The target is a pyridoxamine 5'-phosphate oxidase family protein from Bacillota.

Target sequence: MNAEKCLQILREIKDVAFATVDESGKPQIRIIDIMLVDSEKLYFCTARGKSFYHQLMKGSNVAITGMNKDYQMIRLNGKAHKLDEQKVWIDRIFKENPSMNNVYPNDSRYVLEAFCIDNGEVEFF

Starting nanobody, numbered sequentially along the chain: EVQLVESGGGLVQAGESLRLSCAASGSLSSDAIVGWYRQPPGKQREGVAAIFFAGNIWYAESVKGRFAISKANAKNTVYLQMNSLRPEDTAVYYCKVYQGRRLYWGQGTQVTVSS

The two are predicted to dock like this:
Amino acid sequence: MNAEKCLQILREIKDVAFATVDESGKPQIRIIDIMLVDSEKLYFCTARGKSFYHQLMKGSNVAITGMNKDYQMIRLNGKAHKLDEQKVWIDRIFKENPSMNNVYPNDSRYVLEAFCIDNGEVEFF
Amino acid sequence: EVQLVESGGGLVQAGESLRLSCAASGSLSSDAIVGWYRQPPGKQREGVAAIFFAGNIWYAESVKGRFAISKANAKNTVYLQMNSLRPEDTAVYYCKVYQGRRLYWGQGTQVTVSS
């Protein structure tokens, strides 16, 4: 199983458990949508006011897991970084995920910032 | 699980004010996205105002400076203060909440602004 295929499975699952570590070293976890997978990179977004955002900006190690309806499971460990050219990436994410317009109308989408994981370790089960 | 009930709509003259309320039946999370949409006669539903994470507020260009969104967490209520109303503000106004990865909509309240 190559990395691209594993990431595509996470994209198909979409809503994954996404763990971070806070400043005191404690694990934190929430459900995050995988927005796009391209060229062995996994893309997602979050808003500037969330603790998740803060933990990512501090360089937290991250872990992701998801399971599909066929009980195939993926685990990913790595670090995320904020992308340059935020308007371009947020617009692409909304093009690939048009249901987000029901939550973020018009230019309100830019309360979100886009992040990428491009060198994580992945396991398939 | 959230149910939303809007109130405060009605018929007013241009230049007057209305305050819409949206009562939520369940607890609103501090991370909930709350907002107001409207559907003018014969047109698609459009966003009006929203409160996002950490108190970030968004307004549609057509209502900036005239409308104000707020929420009272202790009352599980979202408000839309509409000032300097115009005939083009005539629409059904809908409350929206996004929390727990689910969207919730109210049934809508009619606002009619006569010239």

All structures and binding outcomes here are computed predictions, and none has been measured in an assay.

## Mutant 1: I33T, F53L, Y98F

In the starting binder, I33 (CDR1) rests against target Y104, F53 (CDR2) against A47 and K50, and Y98 (CDR3) against V103. The model suggests that I33T, F53L and Y98F leave affinity lower than before.

F98 still meets target V103 and L53 shifts to G49 and K50, but T33 leaves Y104 and only grazes V103. A smaller, more polar residue may cover the tyrosine less well, though no mutation is tested alone.

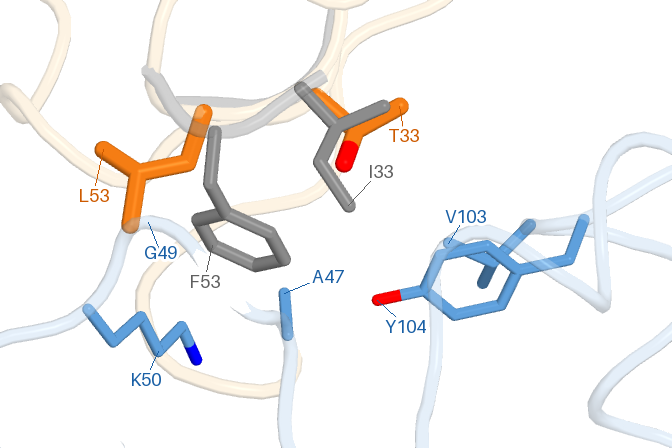
F53L and I33T near target A47, G49, K50, V103 and Y104, with old side chains gray, new ones orange and target residues blue. Dashes in these pictures mark polar contacts in a single prediction; the text counts only contacts that most of the models share.

## Mutant 2: F52T, W58S, R101V

Binder F52 (CDR2) contacts target Y104, S108 and V111. Binder W58 (CDR2) lies along target P105 to S108 and hydrogen-bonds to D107, while binder R101 (CDR3) touches target I31 and forms a salt bridge with D33. With F52T, W58S and R101V, the binder is predicted to underperform the baseline by a wide margin.

The model finds no reliable placement for it. Losing two aromatic surfaces and a charge pair together probably removes too much of the interface.

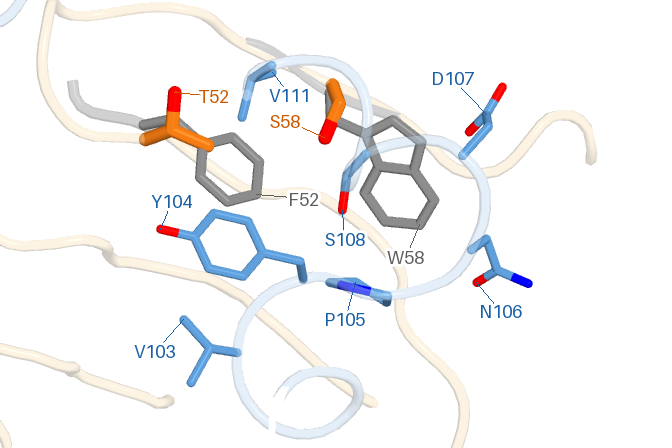
W58S and F52T laid onto the earlier design's pose, beside target V103 to S108 and V111.

## Mutant 3: F52V, L103I

F52V shrinks the binder's ring over target Y104, S108 and V111, and L103I reshapes a CDR3 residue lying against target N102 and V103. Modeled together, they appear to impair binding.

V52 no longer reaches target S108, and I103 loses V103. A hydrogen bond to the target N102 backbone from binder Y37 (framework) gives way to one from K96 (CDR3). Both new side chains branch close to the backbone and may fill their sites less well.

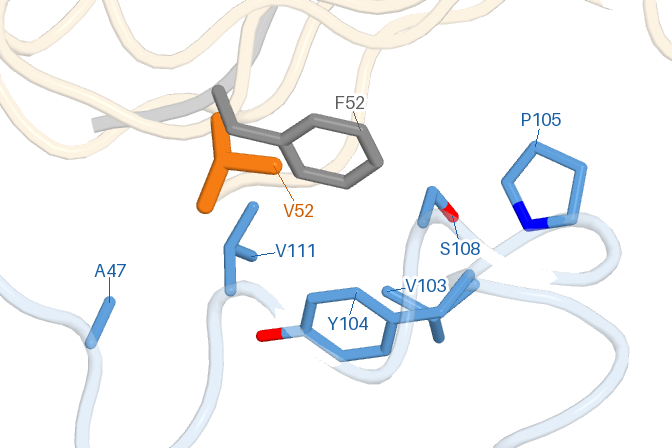
F52V with target Y104, S108, V111 and nearby residues.

## Mutant 4: F52L, A54G, N56E

All these binder positions are in CDR2: F52 covers target Y104, S108 and V111, A54 brushes G49, and N56 has no consistent partner. Predicted binding after F52L, A54G and N56E is stronger, and this becomes the baseline.

L52 keeps target S108 and V111, G54 makes no steady contact, and E56 just reaches V111. Binder Y37 and W105 gain contact with target N102, and Y37 bonds to the target N101 backbone, while binder F53 loses A47. The improvement may come from the binder settling differently, rather than from any one side chain.

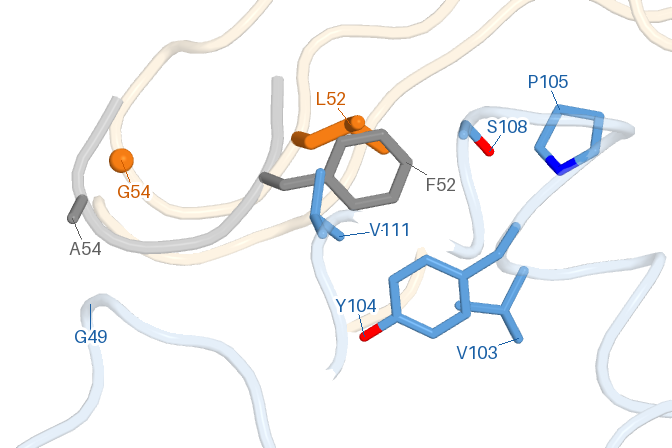
F52L and A54G near target G49, Y104, S108 and V111.

## Mutant 5: S30D, F53D, G54A

Binder S30 (CDR1) and G54 have no steady partners, and F53 lies against target G49 and K50. The model suggests that S30D, F53D and G54A leave affinity higher than before, so all are carried forward.

D53 forms a salt bridge with target K50 and a hydrogen bond with Y104, packing against both. A54 meets G49, and binder E56 now pairs with target R48 and rests on V111. D30 makes no lasting contact, and binder Y37 loses its backbone hydrogen bonds. Acidic side chains plausibly suit the positively charged target loop that carries R48 and K50.

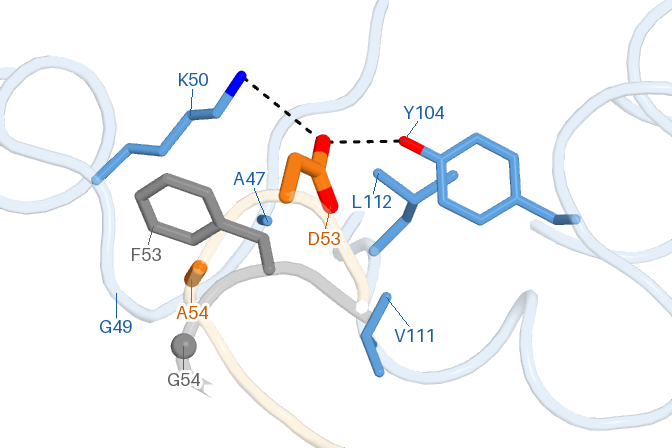
F53D and G54A near target G49, K50, Y104 and V111.

## Mutant 6: D53S, W58F

Binder D53 holds target K50 and Y104, while W58 spans P105, N106 and S108 and bonds to D107. With D53S and W58F, the binder is predicted to fall far short of the baseline.

S53 has no steady partner, F58 touches only S108, and binder E56 loses its bridge to R48. Binder Y37 regains its backbone bonds, apparently without compensating. Serine lacks the charge to pair with lysine, and phenylalanine lacks tryptophan's breadth and hydrogen-bond donor.

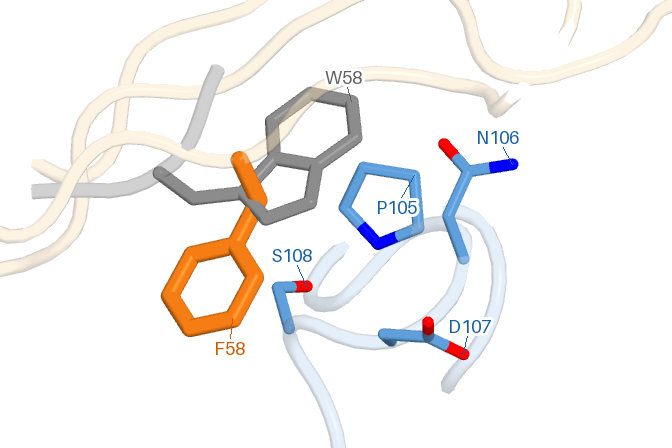
W58F beside target P105, N106, D107 and S108.

## Mutant 7: D53Y, K96G, Y98S

D53Y replaces the binder's partner for target K50 and Y104. K96G removes a lysine bonded to the backbone of target N102 and V103, and Y98S removes a ring resting on V103. In the model, the combination appears to impair binding severely.

No dependable complex emerges. CDR2 and CDR3 both give up anchoring side chains, which may explain the size of the loss.

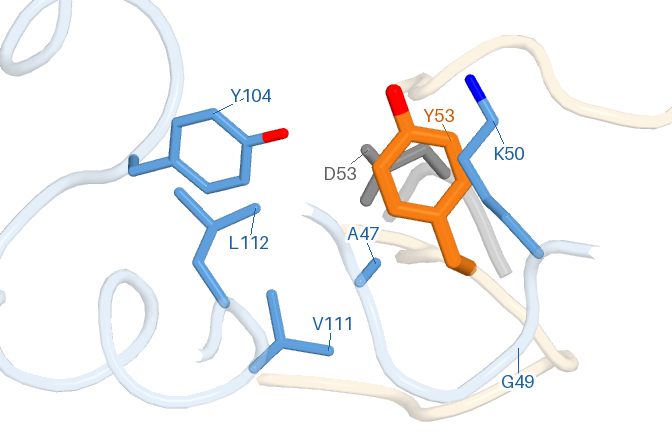
D53Y near target A47, G49, K50 and Y104.

## Mutant 8: I33L, R101N

Binder I33 sits against target Y104, and binder R101 contacts target I31 and pairs with D33. Computed binding after I33L and R101N is much weaker.

L33 still meets Y104, as binder L52 now does too. The new asparagine has no steady contact, and binder E56 loses its bridge to R48. Since the leucine preserves its contact, the likelier cause is that asparagine is too short and uncharged to pair with target D33.

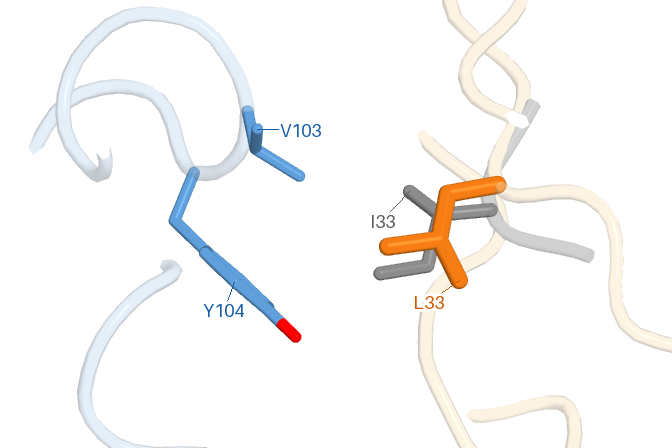
I33L beside target V103 and Y104.

## Mutant 9: D53Y, E56I

Binder D53 and E56 form the salt bridges to target K50 and R48, and also contact Y104 and V111, respectively. The model suggests that D53Y and E56I leave affinity far lower than before.

Y53 lies against target A47 and K50, and I56 stays on V111, but both bridges and the bond to Y104 are gone. Packing alone seems a poor substitute for charge pairing along this loop.

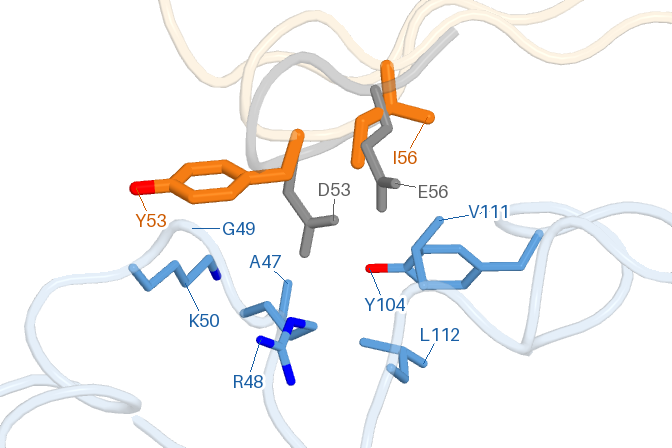
D53Y and E56I near target R48, K50, Y104 and V111.

## Mutant 10: A54G, L103F

In the baseline, binder A54 rests on target G49, and binder L103 on target N102. With A54G and L103F, the binder is predicted to outperform the baseline, and it takes over that role.

F103 reaches both target N102 and V103, while G54 only skims G49 and K50. Binder K96 keeps its backbone bond to N102 but loses the one to V103. The larger ring may cover this helix better, and glycine may ease the fit of CDR2, but their contributions cannot be separated.

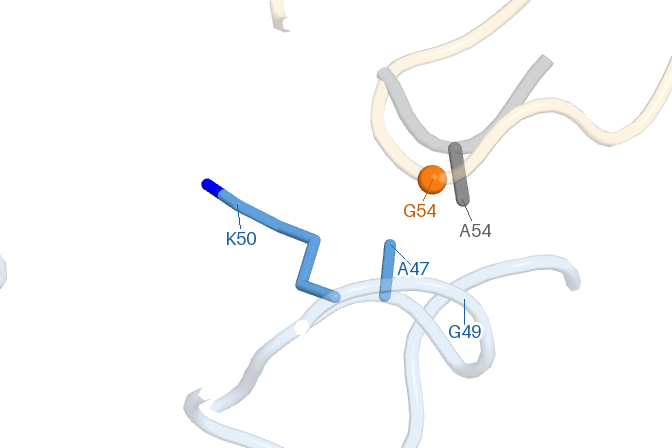
A54G beside target A47, G49 and K50.

## Mutant 11: D31E, K96F, R101N

Binder D31 (CDR1) lightly touches target K50, K96 bonds to the target N102 backbone, and R101 pairs with target D33. D31E, K96F and R101N, modeled together, appear to impair binding greatly.

The longer E31 settles against K50, but neither new CDR3 residue holds a contact. Added packing in CDR1 probably cannot repay the loss of these polar links.

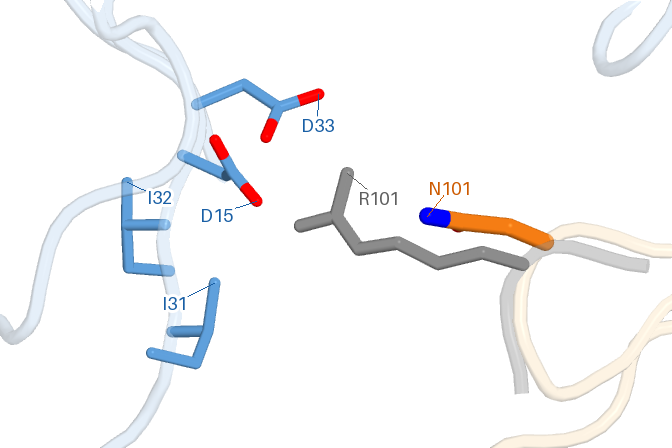
R101N near target D15, I31, I32 and D33.

## Mutant 12: L52M, D53N, G54P

Binder L52 contacts target S108 and V111, D53 binds K50 and Y104, and G54 skims G49 and K50. Predicted binding after L52M, D53N and G54P is much weaker.

M52 keeps only V111, P54 grazes G49, and binder E56 slips off V111. N53 touches G49 and K50 without a salt bridge or the bond to Y104. Asparagine is close to aspartate in shape, which hints that charge matters here, though proline could also distort the loop.

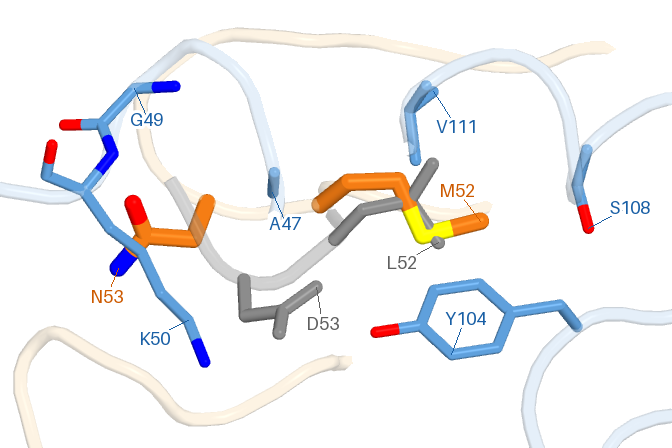
D53N and L52M near target G49, K50, Y104, S108 and V111.

## Mutant 13: D53F, G54A, E56I

D53F and E56I replace the binder's acidic partners for target K50 and R48, and G54A adds a methyl group beside target G49. The model suggests that these leave affinity well below the baseline's.

F53, A54 and I56 touch target K50, G49 and V111, respectively, while binder L52 loses S108. As in mutant 9, hydrophobic contact seems unable to replace the salt bridges.

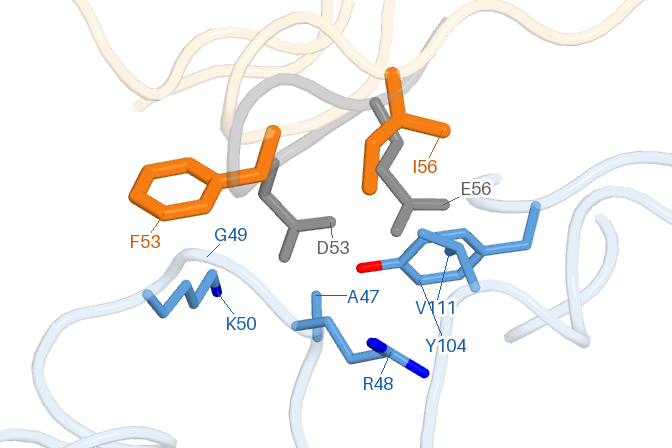
D53F and E56I near target R48, K50, Y104 and V111.

## Mutant 14: L52P, K96R, Y98N

Binder L52 lies on target S108 and V111, K96 bonds to the N102 backbone, and Y98 covers V103. With L52P, K96R and Y98N, the binder is predicted to underperform the baseline badly.

Its position on the target is uncertain. Proline may disturb CDR2, and asparagine offers valine little nonpolar surface. The result says little about the milder K96R.

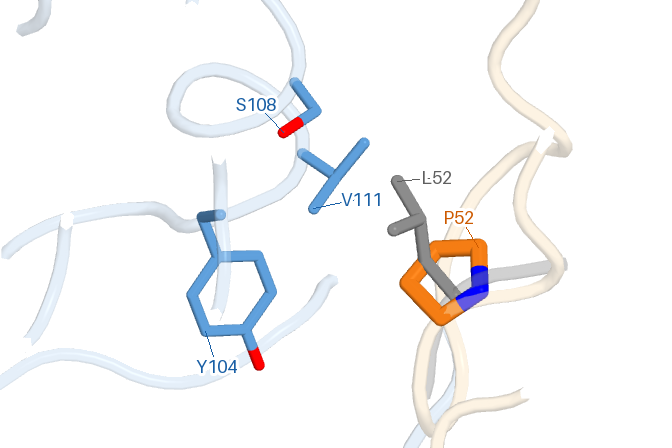
L52P near target Y104, S108 and V111.

## Mutant 15: I33W, E56W, F103W

I33W, E56W and F103W put tryptophan in each CDR, where the old residues meet target Y104, R48 and V111, and N102 and V103, respectively. The modeled changes appear to impair binding sharply.

The model cannot place this binder with confidence. So much added bulk may crowd the interface, and tryptophan cannot form a salt bridge with target R48.

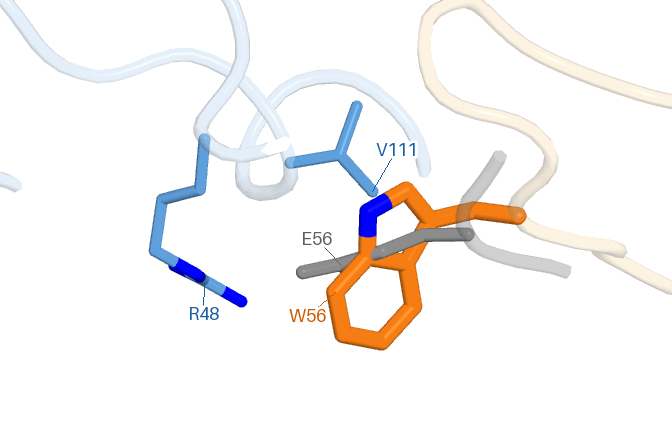
E56W beside target R48 and V111.

## Mutant 16: D53Y, G54A, F103L

Binder D53 binds target K50 and Y104, G54 skims G49 and K50, and F103 covers N102 and V103. Computed binding after D53Y, G54A and F103L is far weaker.

Y53 packs against target A47, K50 and Y104 without the aspartate's polar bonds, and binder E56 loses R48. A54 grazes G49, L103 keeps only N102, and the binder's bonds to the target backbone rearrange. The other two mutations simply undo mutant 10, so this is the mutant 5 design plus D53Y, which points to the lost aspartate as a likely cost.

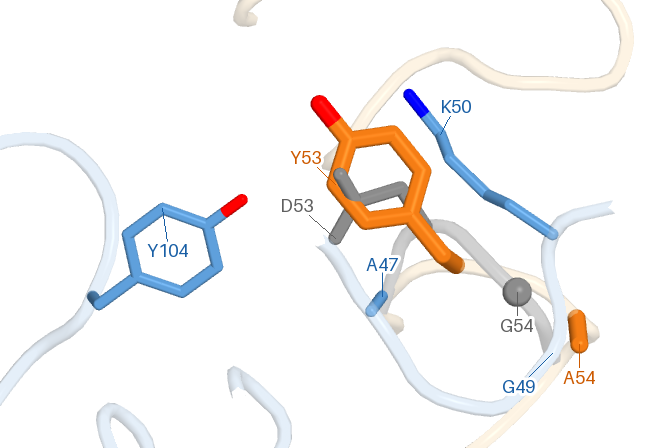
D53Y and G54A near target A47, G49, K50 and Y104.

## Mutant 17: I33V, L52F, G54A

Binder I33 rests on target Y104, L52 on S108 and V111, and G54 lies close to G49 and K50. The model suggests that I33V, L52F and G54A leave affinity much lower than before.

V33 only brushes target V103, and A54 meets G49. F52 adds contact with Y104, but binder D53 loses both its packing and its hydrogen bond there. The ring may compete with the aspartate for the tyrosine.

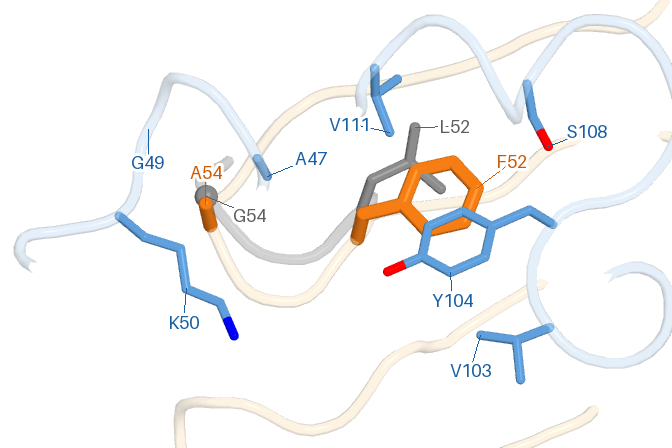
L52F and G54A near target G49, K50, Y104, S108 and V111.

## Mutant 18: L52F, E56I, F103L

Binder L52 contacts target S108 and V111, E56 pairs with R48 and touches V111, and F103 covers N102 and V103. With L52F, E56I and F103L, the binder is predicted to underperform the baseline.

I56 touches R48 and V111 without a salt bridge, and L103 loses V103, although binder K96 regains its backbone bond there. F52 again reaches target Y104 while binder D53, and here also I33, lose it. That repeat supports the idea of competition around the tyrosine.

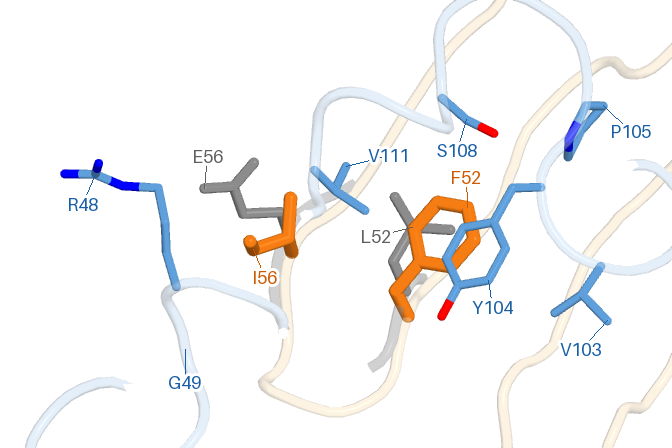
L52F and E56I near target R48, Y104, S108 and V111.

## Mutant 19: L52F, D53S, E56H

Binder L52 lies on target S108 and V111, while D53 and E56 pair with target K50 and R48. Modeled together, L52F, D53S and E56H appear to impair binding heavily.

F52 adds Y104, S53 hardly reaches K50, and H56 rests on R48 and V111. Binder Y37 also loses target P105. Neither salt bridge survives, which probably outweighs the extra aromatic contact.

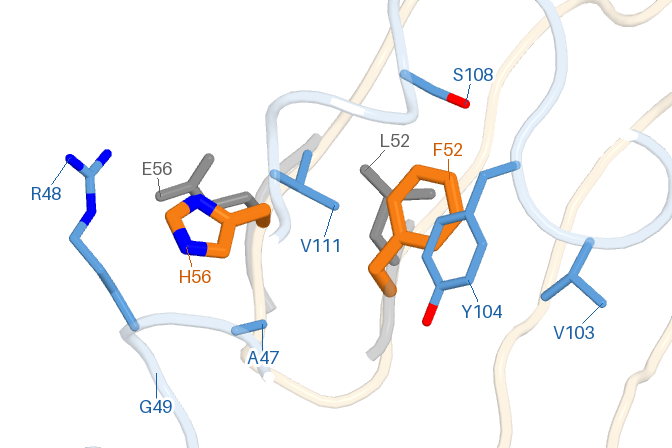
L52F and E56H near target R48, Y104, S108 and V111.

## What the predictions favor

The best design is mutant 10, which carries S30D, F52L, F53D, A54G, N56E and L103F. It is predicted to bind far better than the starting nanobody, and its modeled interface is confident.

Final sequence: EVQLVESGGGLVQAGESLRLSCAASGSLSDDAIVGWYRQPPGKQREGVAAILDGGEIWYAESVKGRFAISKANAKNTVYLQMNSLRPEDTAVYYCKVYQGRRFYWGQGTQVTVSS

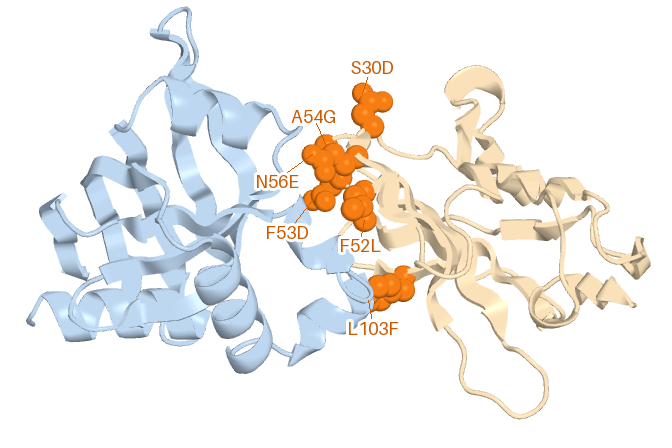
The final complex, with the target pale blue, the binder pale orange and side chains that differ from the start shown as orange spheres.

The predictions favor an acidic CDR2 facing the target's basic loop, with binder D53 pairing with K50 and bonding to Y104, and binder E56 pairing with R48. Every mutant that replaces either acid fares worse. Beside them, leucine at binder position 52 covers target S108 and V111 while apparently leaving room at Y104, and glycine at 54 features in the best combination.

Along target N102 to S108, the favored binder side chains are mostly nonpolar or aromatic: I33 on Y104, Y37 on P105, Y98 on V103, F103 on N102 and V103, and W58 across P105 to S108 with a hydrogen bond to D107. CDR3 also supplies long basic residues, K96 for the target N102 backbone and R101 for target D33. Binder D30 has no evident interface role.

The predictions argue against neutralizing these charged positions, shrinking binder I33, W58 or Y98, restoring phenylalanine at 52 next to D53, putting proline in CDR2, or adding several tryptophans at once. Because the mutations come in groups, these preferences are firmer as a pattern than for any single residue.